Point mutations in a minibinder against a Burkholderia inclusion body protein

The binder covers a surface of the Burkholderia inclusion body protein that consists mostly of β-strands and their adjoining loops, with hydrophobic patches set among polar and charged side chains. The binder itself is a strand-rich miniprotein of 75 residues. All structures and binding outcomes here are computed predictions, with no experiment behind them.

Target sequence: MAEPNQPADEPARCSDVLVIADVATLLDAYPDASLDPDAPTPVGGKYLYVMYGGVEQALGRNDSRIVAPLSPGDALHLHESALSLYGEKRVLFYRMTPADMGIVGPIELHTRESTVVVPNPDDPMQPRAQDLTEHFWRVPLAAVGSTDCEADFMIADRTCAPLAYFTWQVRIEVLGDTSPA

Starting binder sequence: GRRRYRYRLSDDARVAAQPVDFGGEPTFVAVLKNNGEIEDLTIPLNDVAVSYEIPYDDDGELWLNIYVYDLRRRR

Each design makes one mutation in the reference, which is the best binder so far and initially the starting sequence.

Ala13Asp changes a loop alanine that only grazes target Leu85. Carrying it, the binder is predicted to bind far worse than the reference. No reliable bound arrangement emerges, possibly because the loop cannot accommodate a larger side chain.

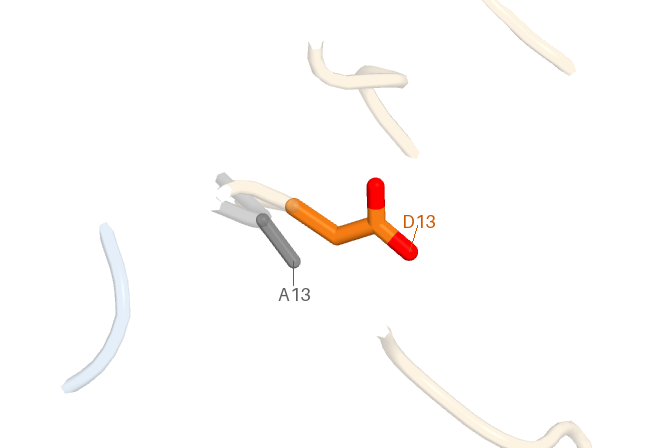
Ala13Asp is overlaid on the reference pose, with the old side chain gray and the new one orange; target residues, blue in close-ups, are too distant to appear. These views use one predicted model apiece and draw its polar contacts as dashes; the description keeps to bonds found in a majority of the models.

Pro26Leu replaces a strand 3 proline that has no consistent contact with the target. Once it is made, the predicted interaction is strengthened, and this design becomes the reference. Leu26 lies against target Val116, while binder Arg14 loses its salt bridge to target Asp22. The added hydrophobic contact probably accounts for the gain.

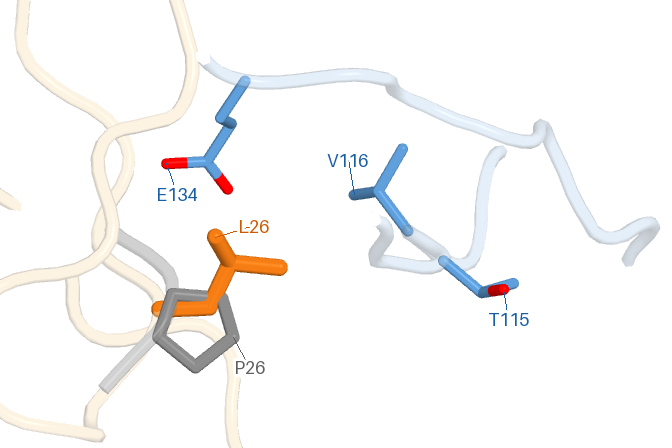
Pro26Leu is shown with target Thr115, Val116 and Glu134.

Leu62Phe enlarges a strand 6 leucine that lightly brushes target Leu85 and Tyr86. The mutation is predicted to be strongly affinity-reducing. The binder cannot be placed with confidence, and one possibility is that the rigid ring disturbs its own packing.

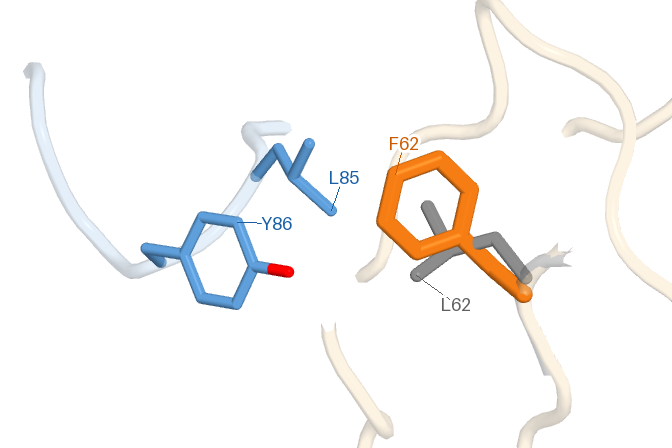
Leu62Phe is shown with target Leu85 and Tyr86.

Val31Gln puts an amide in strand 3, where valine rests on target Ile20 and Leu83. Introduced into the reference, it produces a large loss in predicted binding. No dependable pose is found, which suggests that a polar group suits this hydrophobic patch poorly.

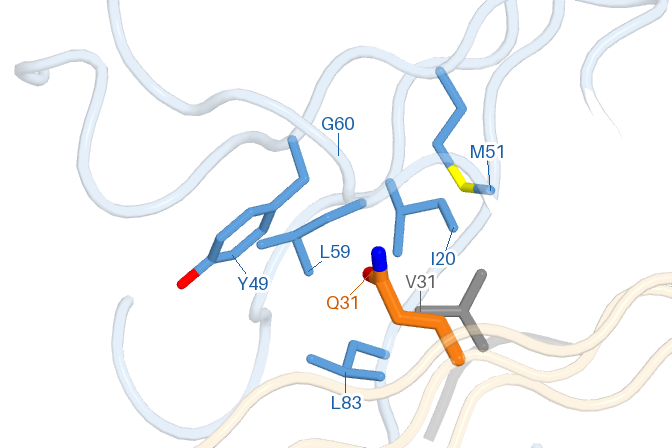
Val31Gln is shown with target Ile20, Tyr49, Met51, Leu59 and Leu83.

Val31Leu lengthens the same side chain over target Ile20 and Leu83 but keeps it nonpolar. With leucine, the binder is expected to bind worse than the reference. Leu31 retains both partners and reaches target Tyr49 and Met51, and binder Ala16 gains contact with target Ile20. Since the extra contacts bring no benefit, valine's compact, strand-favoring shape may be what matters.

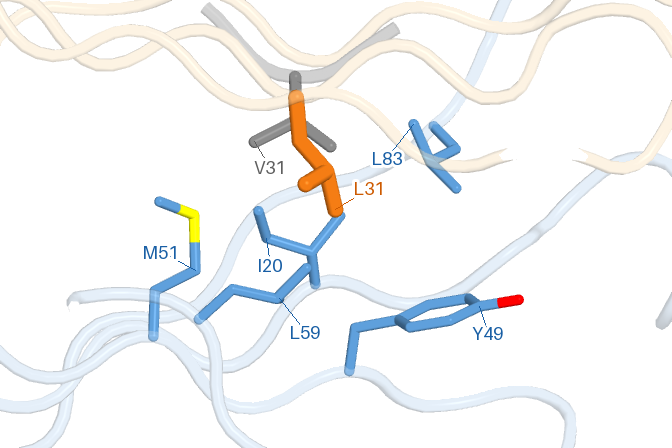
Val31Leu is shown with target Ile20, Tyr49, Met51, Leu59 and Leu83.

Arg14Leu removes a strand 2 arginine that lies along target Ala24, Leu83 and Ser84. After this change, the modelled interaction is severely undermined. No convincing complex is obtained, so the contacts cannot show whether losing arginine or introducing leucine is responsible.

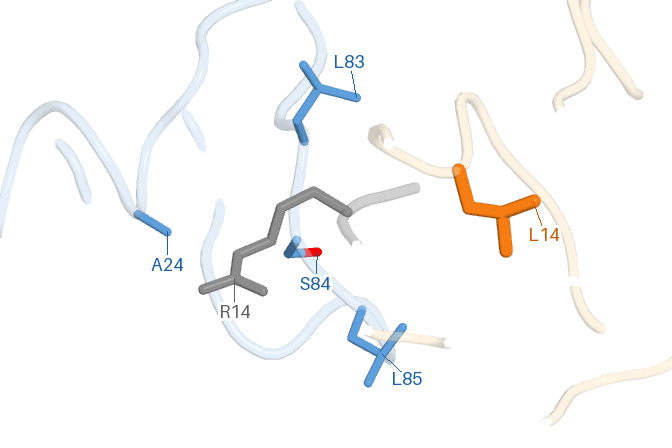
Arg14Leu is overlaid on the reference pose beside target Ala24, Leu83, Ser84 and Leu85.

Lys33Gln neutralizes a strand 3 lysine that forms a salt bridge with target Asp22. The prediction classes it as sharply affinity-reducing. Gln33 only skims target Asp22, Tyr49 and Leu83, and binder Val31 loses contact with Leu83. Binder Asp21 also comes near the like-charged target Asp16. New packing of binder Phe22 on target Tyr52 and binder Leu62 on target Leu85 does not compensate, suggesting that the salt bridge helps position the interface.

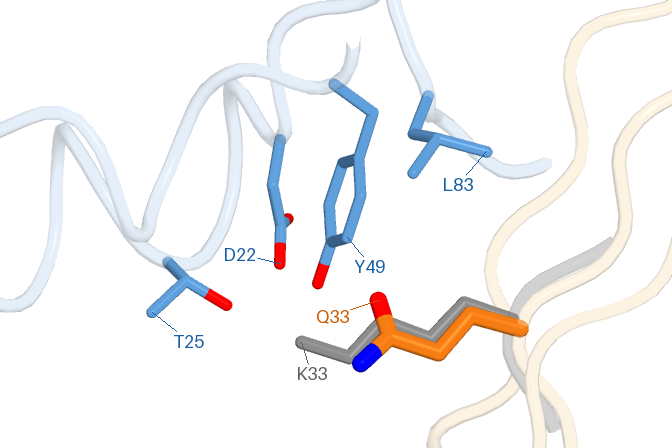
Lys33Gln is shown with target Asp22, Thr25, Tyr49 and Leu83.

Val31Glu places a negative charge where valine meets target Ile20 and Leu83. In the reference, it causes a large drop in computed binding. The bound arrangement is uncertain, plausibly because burying a carboxylate against nonpolar side chains is costly.

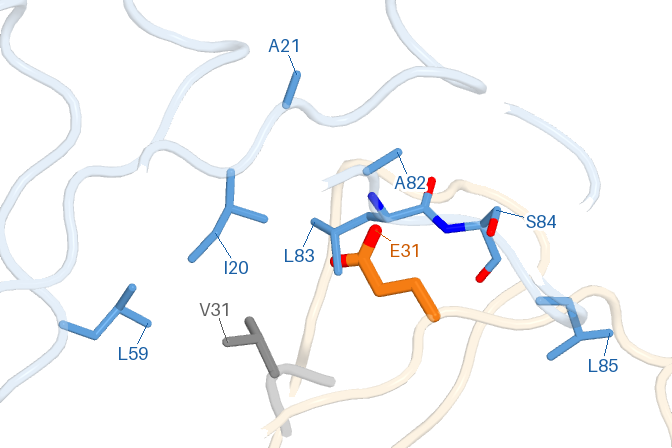
Val31Glu is overlaid on the reference pose near target residues including Ile20, Leu59 and Leu83.

Leu9Ile shifts the branch point of a loop side chain in marginal contact with target Leu85. The resulting binder is predicted to bind far worse than the reference. It has no trustworthy pose, and the slight original contact does not explain so large an effect.

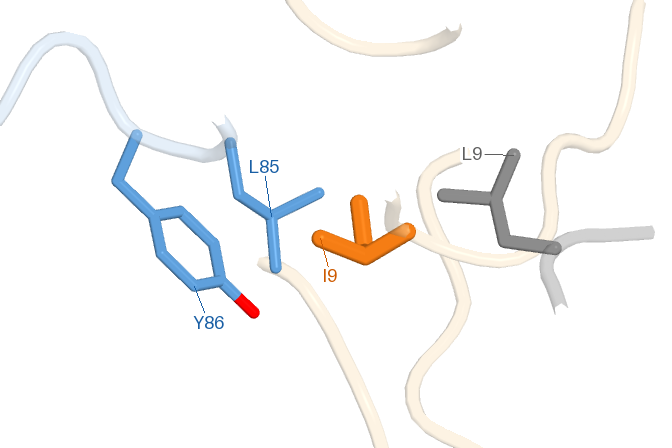
Leu9Ile is overlaid on the reference pose beside target Leu85 and Tyr86.

Asp21Tyr replaces a strand 2 aspartate that lies against target Arg112 and forms a salt bridge with it. The aspartate also makes a backbone hydrogen bond to target Glu134, whose negative charge is close to its own. Once the mutation is made, the predicted interaction is stronger, and this design becomes the reference. Tyr21 keeps the packing and the hydrogen bond and adds a backbone hydrogen bond to target His79, while binder Phe22 gains contact with target Val17 and Tyr52. Relief of charge repulsion and better seating of Phe22 probably outweigh the lost salt bridge.

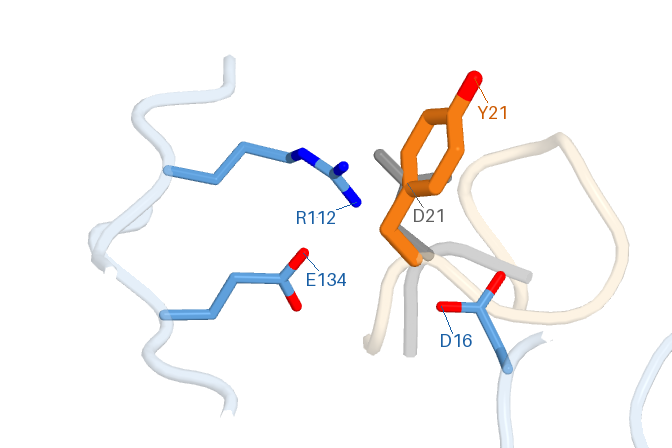
Asp21Tyr is shown with target Asp16, Arg112 and Glu134.

Val20Ile extends a strand 2 valine that sits against target His79. The mutation is predicted to be affinity-enhancing and is kept in the reference. Isoleucine touches the same histidine, while binder Tyr21 loses its hydrogen bond to His79 and binder Val29 loses contact with target Leu18. These changes do not explain the gain, although isoleucine may fill the space more closely.

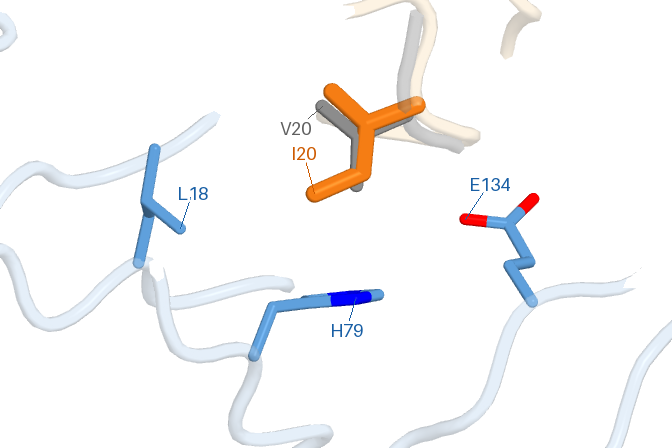
Val20Ile is shown with target Leu18, His79 and Glu134.

Ala13Leu adds hydrophobic bulk to the loop alanine, which now just reaches target Ser84 and Leu85. Introduced into the reference, it produces a large loss in modelled binding. Leu13 makes only a glancing contact with Leu85. Because aspartate also fared badly here, size or loop geometry is a likelier constraint than charge.

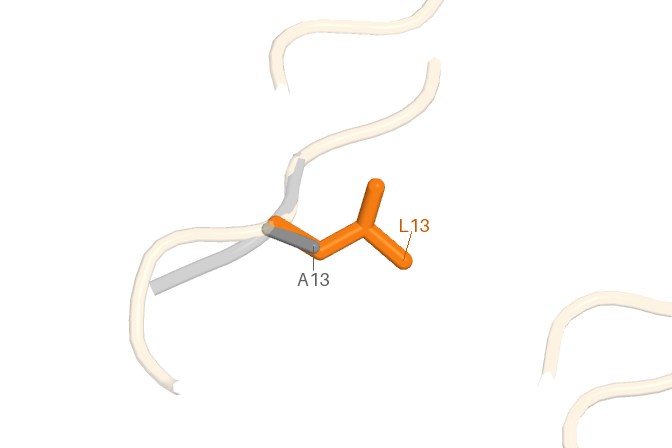
Ala13Leu is shown with no target residue near enough to be drawn.

Val15Trp changes a strand 2 valine whose backbone is hydrogen-bonded to that of target Ser84. Carrying tryptophan, the binder is expected to bind worse than the reference. The backbone bond survives and the ring meets target Leu85, but binder Pro19 loses contact with target Val116. The bulky ring may gain its local contact by shifting the rest of the strand.

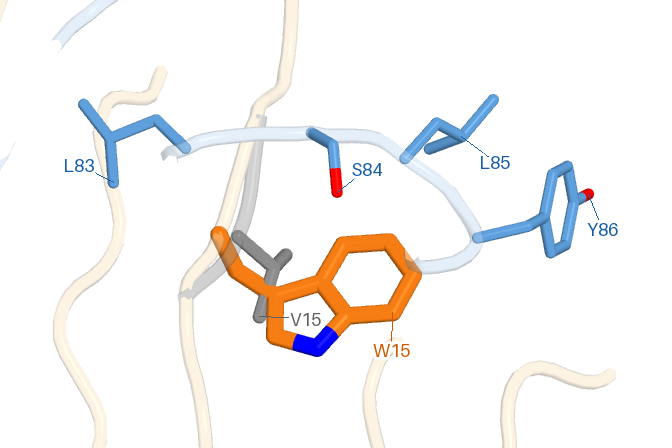
Val15Trp is shown with target Leu83, Ser84, Leu85 and Tyr86.

Leu71Phe substitutes an aromatic ring for a loop leucine resting on target Val117 and Pro127. With this change, the predicted interaction is roughly preserved, and the reference keeps leucine. Phe71 has the same partners, so this patch appears to accept either hydrophobic shape.

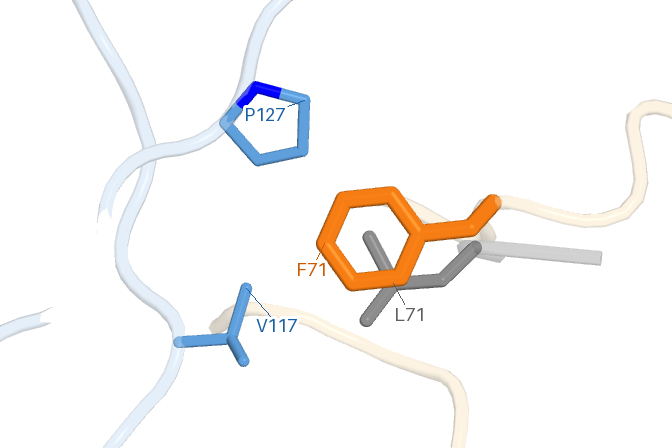
Leu71Phe is shown with target Val117 and Pro127.

Arg14Ala truncates the arginine, which in the current reference again forms a salt bridge with target Asp22 and lies along Ala24, Leu83 and Ser84. The mutation is predicted to be about affinity-neutral and is not retained. Ala14 keeps only the contacts with Leu83 and Ser84, implying that this salt bridge contributes little overall.

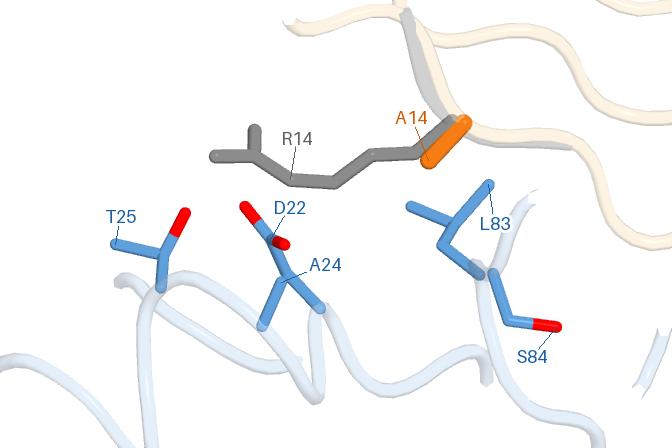
Arg14Ala is shown with target Asp22, Ala24, Thr25, Leu83 and Ser84.

Arg14Asn puts a short amide in place of the same arginine, beside target Asp22, Ala24, Leu83 and Ser84. It produces essentially no net change in computed binding, and the reference stands. Asn14 touches target Leu83 and hydrogen-bonds to the backbone of Leu85. With both alanine and asparagine tolerated, the earlier loss with leucine may reflect its branched hydrophobic bulk, or the different reference in which it was tested.

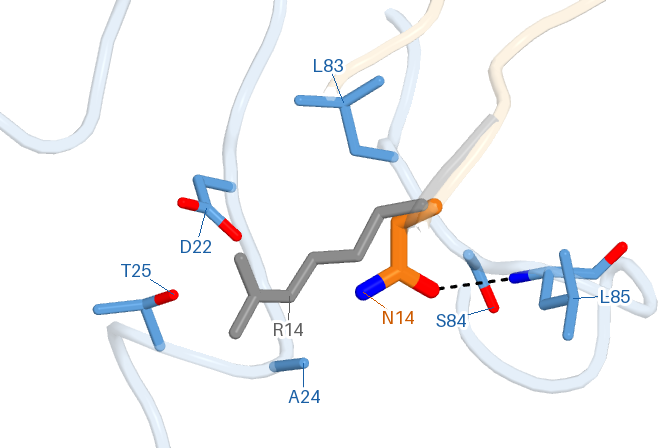
Arg14Asn is shown with target Asp22, Ala24, Leu83, Ser84 and Leu85.

Val31Gln is now made in the current reference, where valine still covers target Ile20 and Leu83. This binder is predicted to bind worse, so valine stays. A bound pose is obtained this time, in which Gln31 contacts target Ile20 but not Leu83. The longer, polar side chain seems to fit the patch less well.

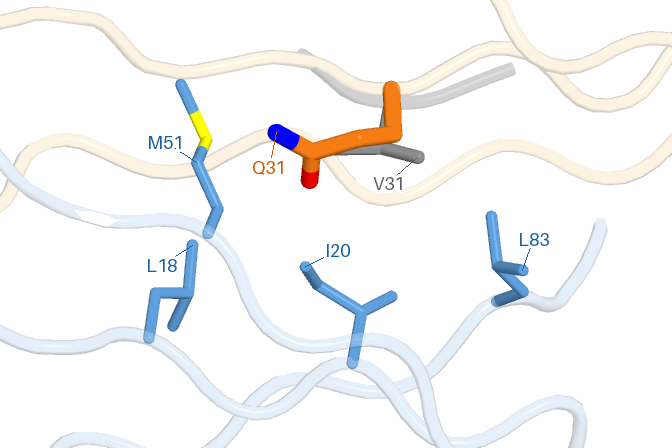
Val31Gln is shown with target Leu18, Ile20, Met51 and Leu83.

Ile38Val shortens a strand 4 isoleucine that lies against target Tyr49 and Leu59. Once it is made, the modelled interaction remains much as in the reference, which is kept. Val38 reaches both residues, so the extra carbon appears dispensable.

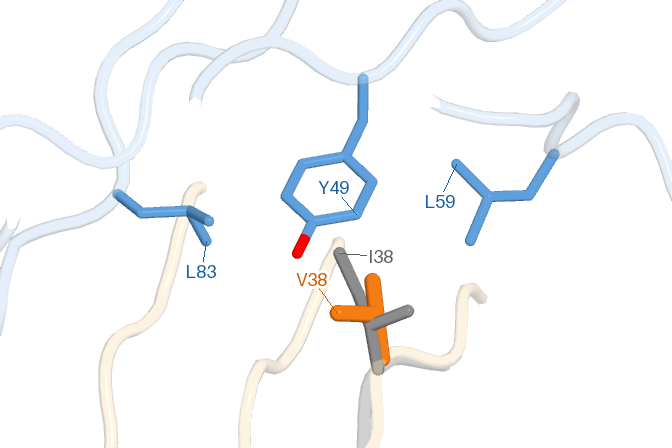
Ile38Val is shown with target Tyr49, Leu59 and Leu83.

The best design overall combines Pro26Leu, Asp21Tyr and Val20Ile. It is predicted to bind far better than the starting binder, and its interface is modelled with confidence.

Final binder sequence: GRRRYRYRLSDDARVAAQPIYFGGELTFVAVLKNNGEIEDLTIPLNDVAVSYEIPYDDDGELWLNIYVYDLRRRR

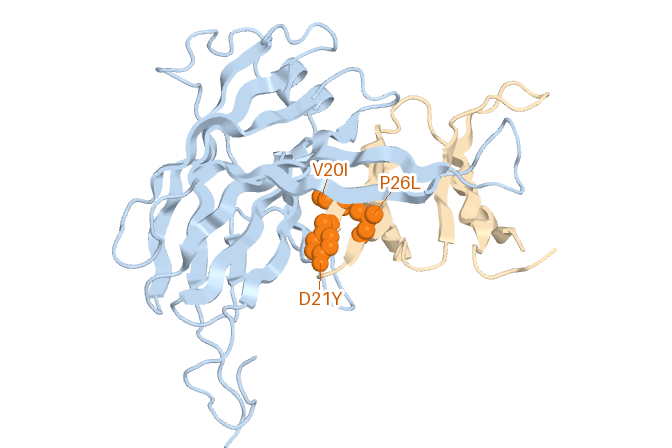
The final complex has the target in pale blue and the binder in pale orange, with side chains that differ from the start as orange spheres.

Against this target, the predictions favor a binder that lays strand 2 along the surface, pairing the backbone of its Val15 with target Ser84 and hydrogen-bonding its Gln18 to target Ser81. Further along, they favor isoleucine at binder position 20 against target His79, tyrosine over aspartate at 21 beside target Arg112 and Glu134, and leucine at 26 against target Val116. Binder Phe22 packs broadly around target Leu18, Met51 and Tyr52, although no mutation tests its contribution. Strand 3 does best with a compact valine at 31 on target Ile20 and Leu83, and with a positively charged lysine at 33 opposite target Asp22.

The predictions leave more freedom at binder position 14 (arginine, alanine or asparagine), 38 (isoleucine or valine) and 71 (leucine or phenylalanine). They disfavor longer or polar residues at 31, neutral glutamine at 33, enlargement of Ala13, leucine at 14 and tryptophan at 15. They also favor keeping binder Leu9 and Leu62, where even conservative mutations sharply reduce predicted binding despite little direct contact with the target.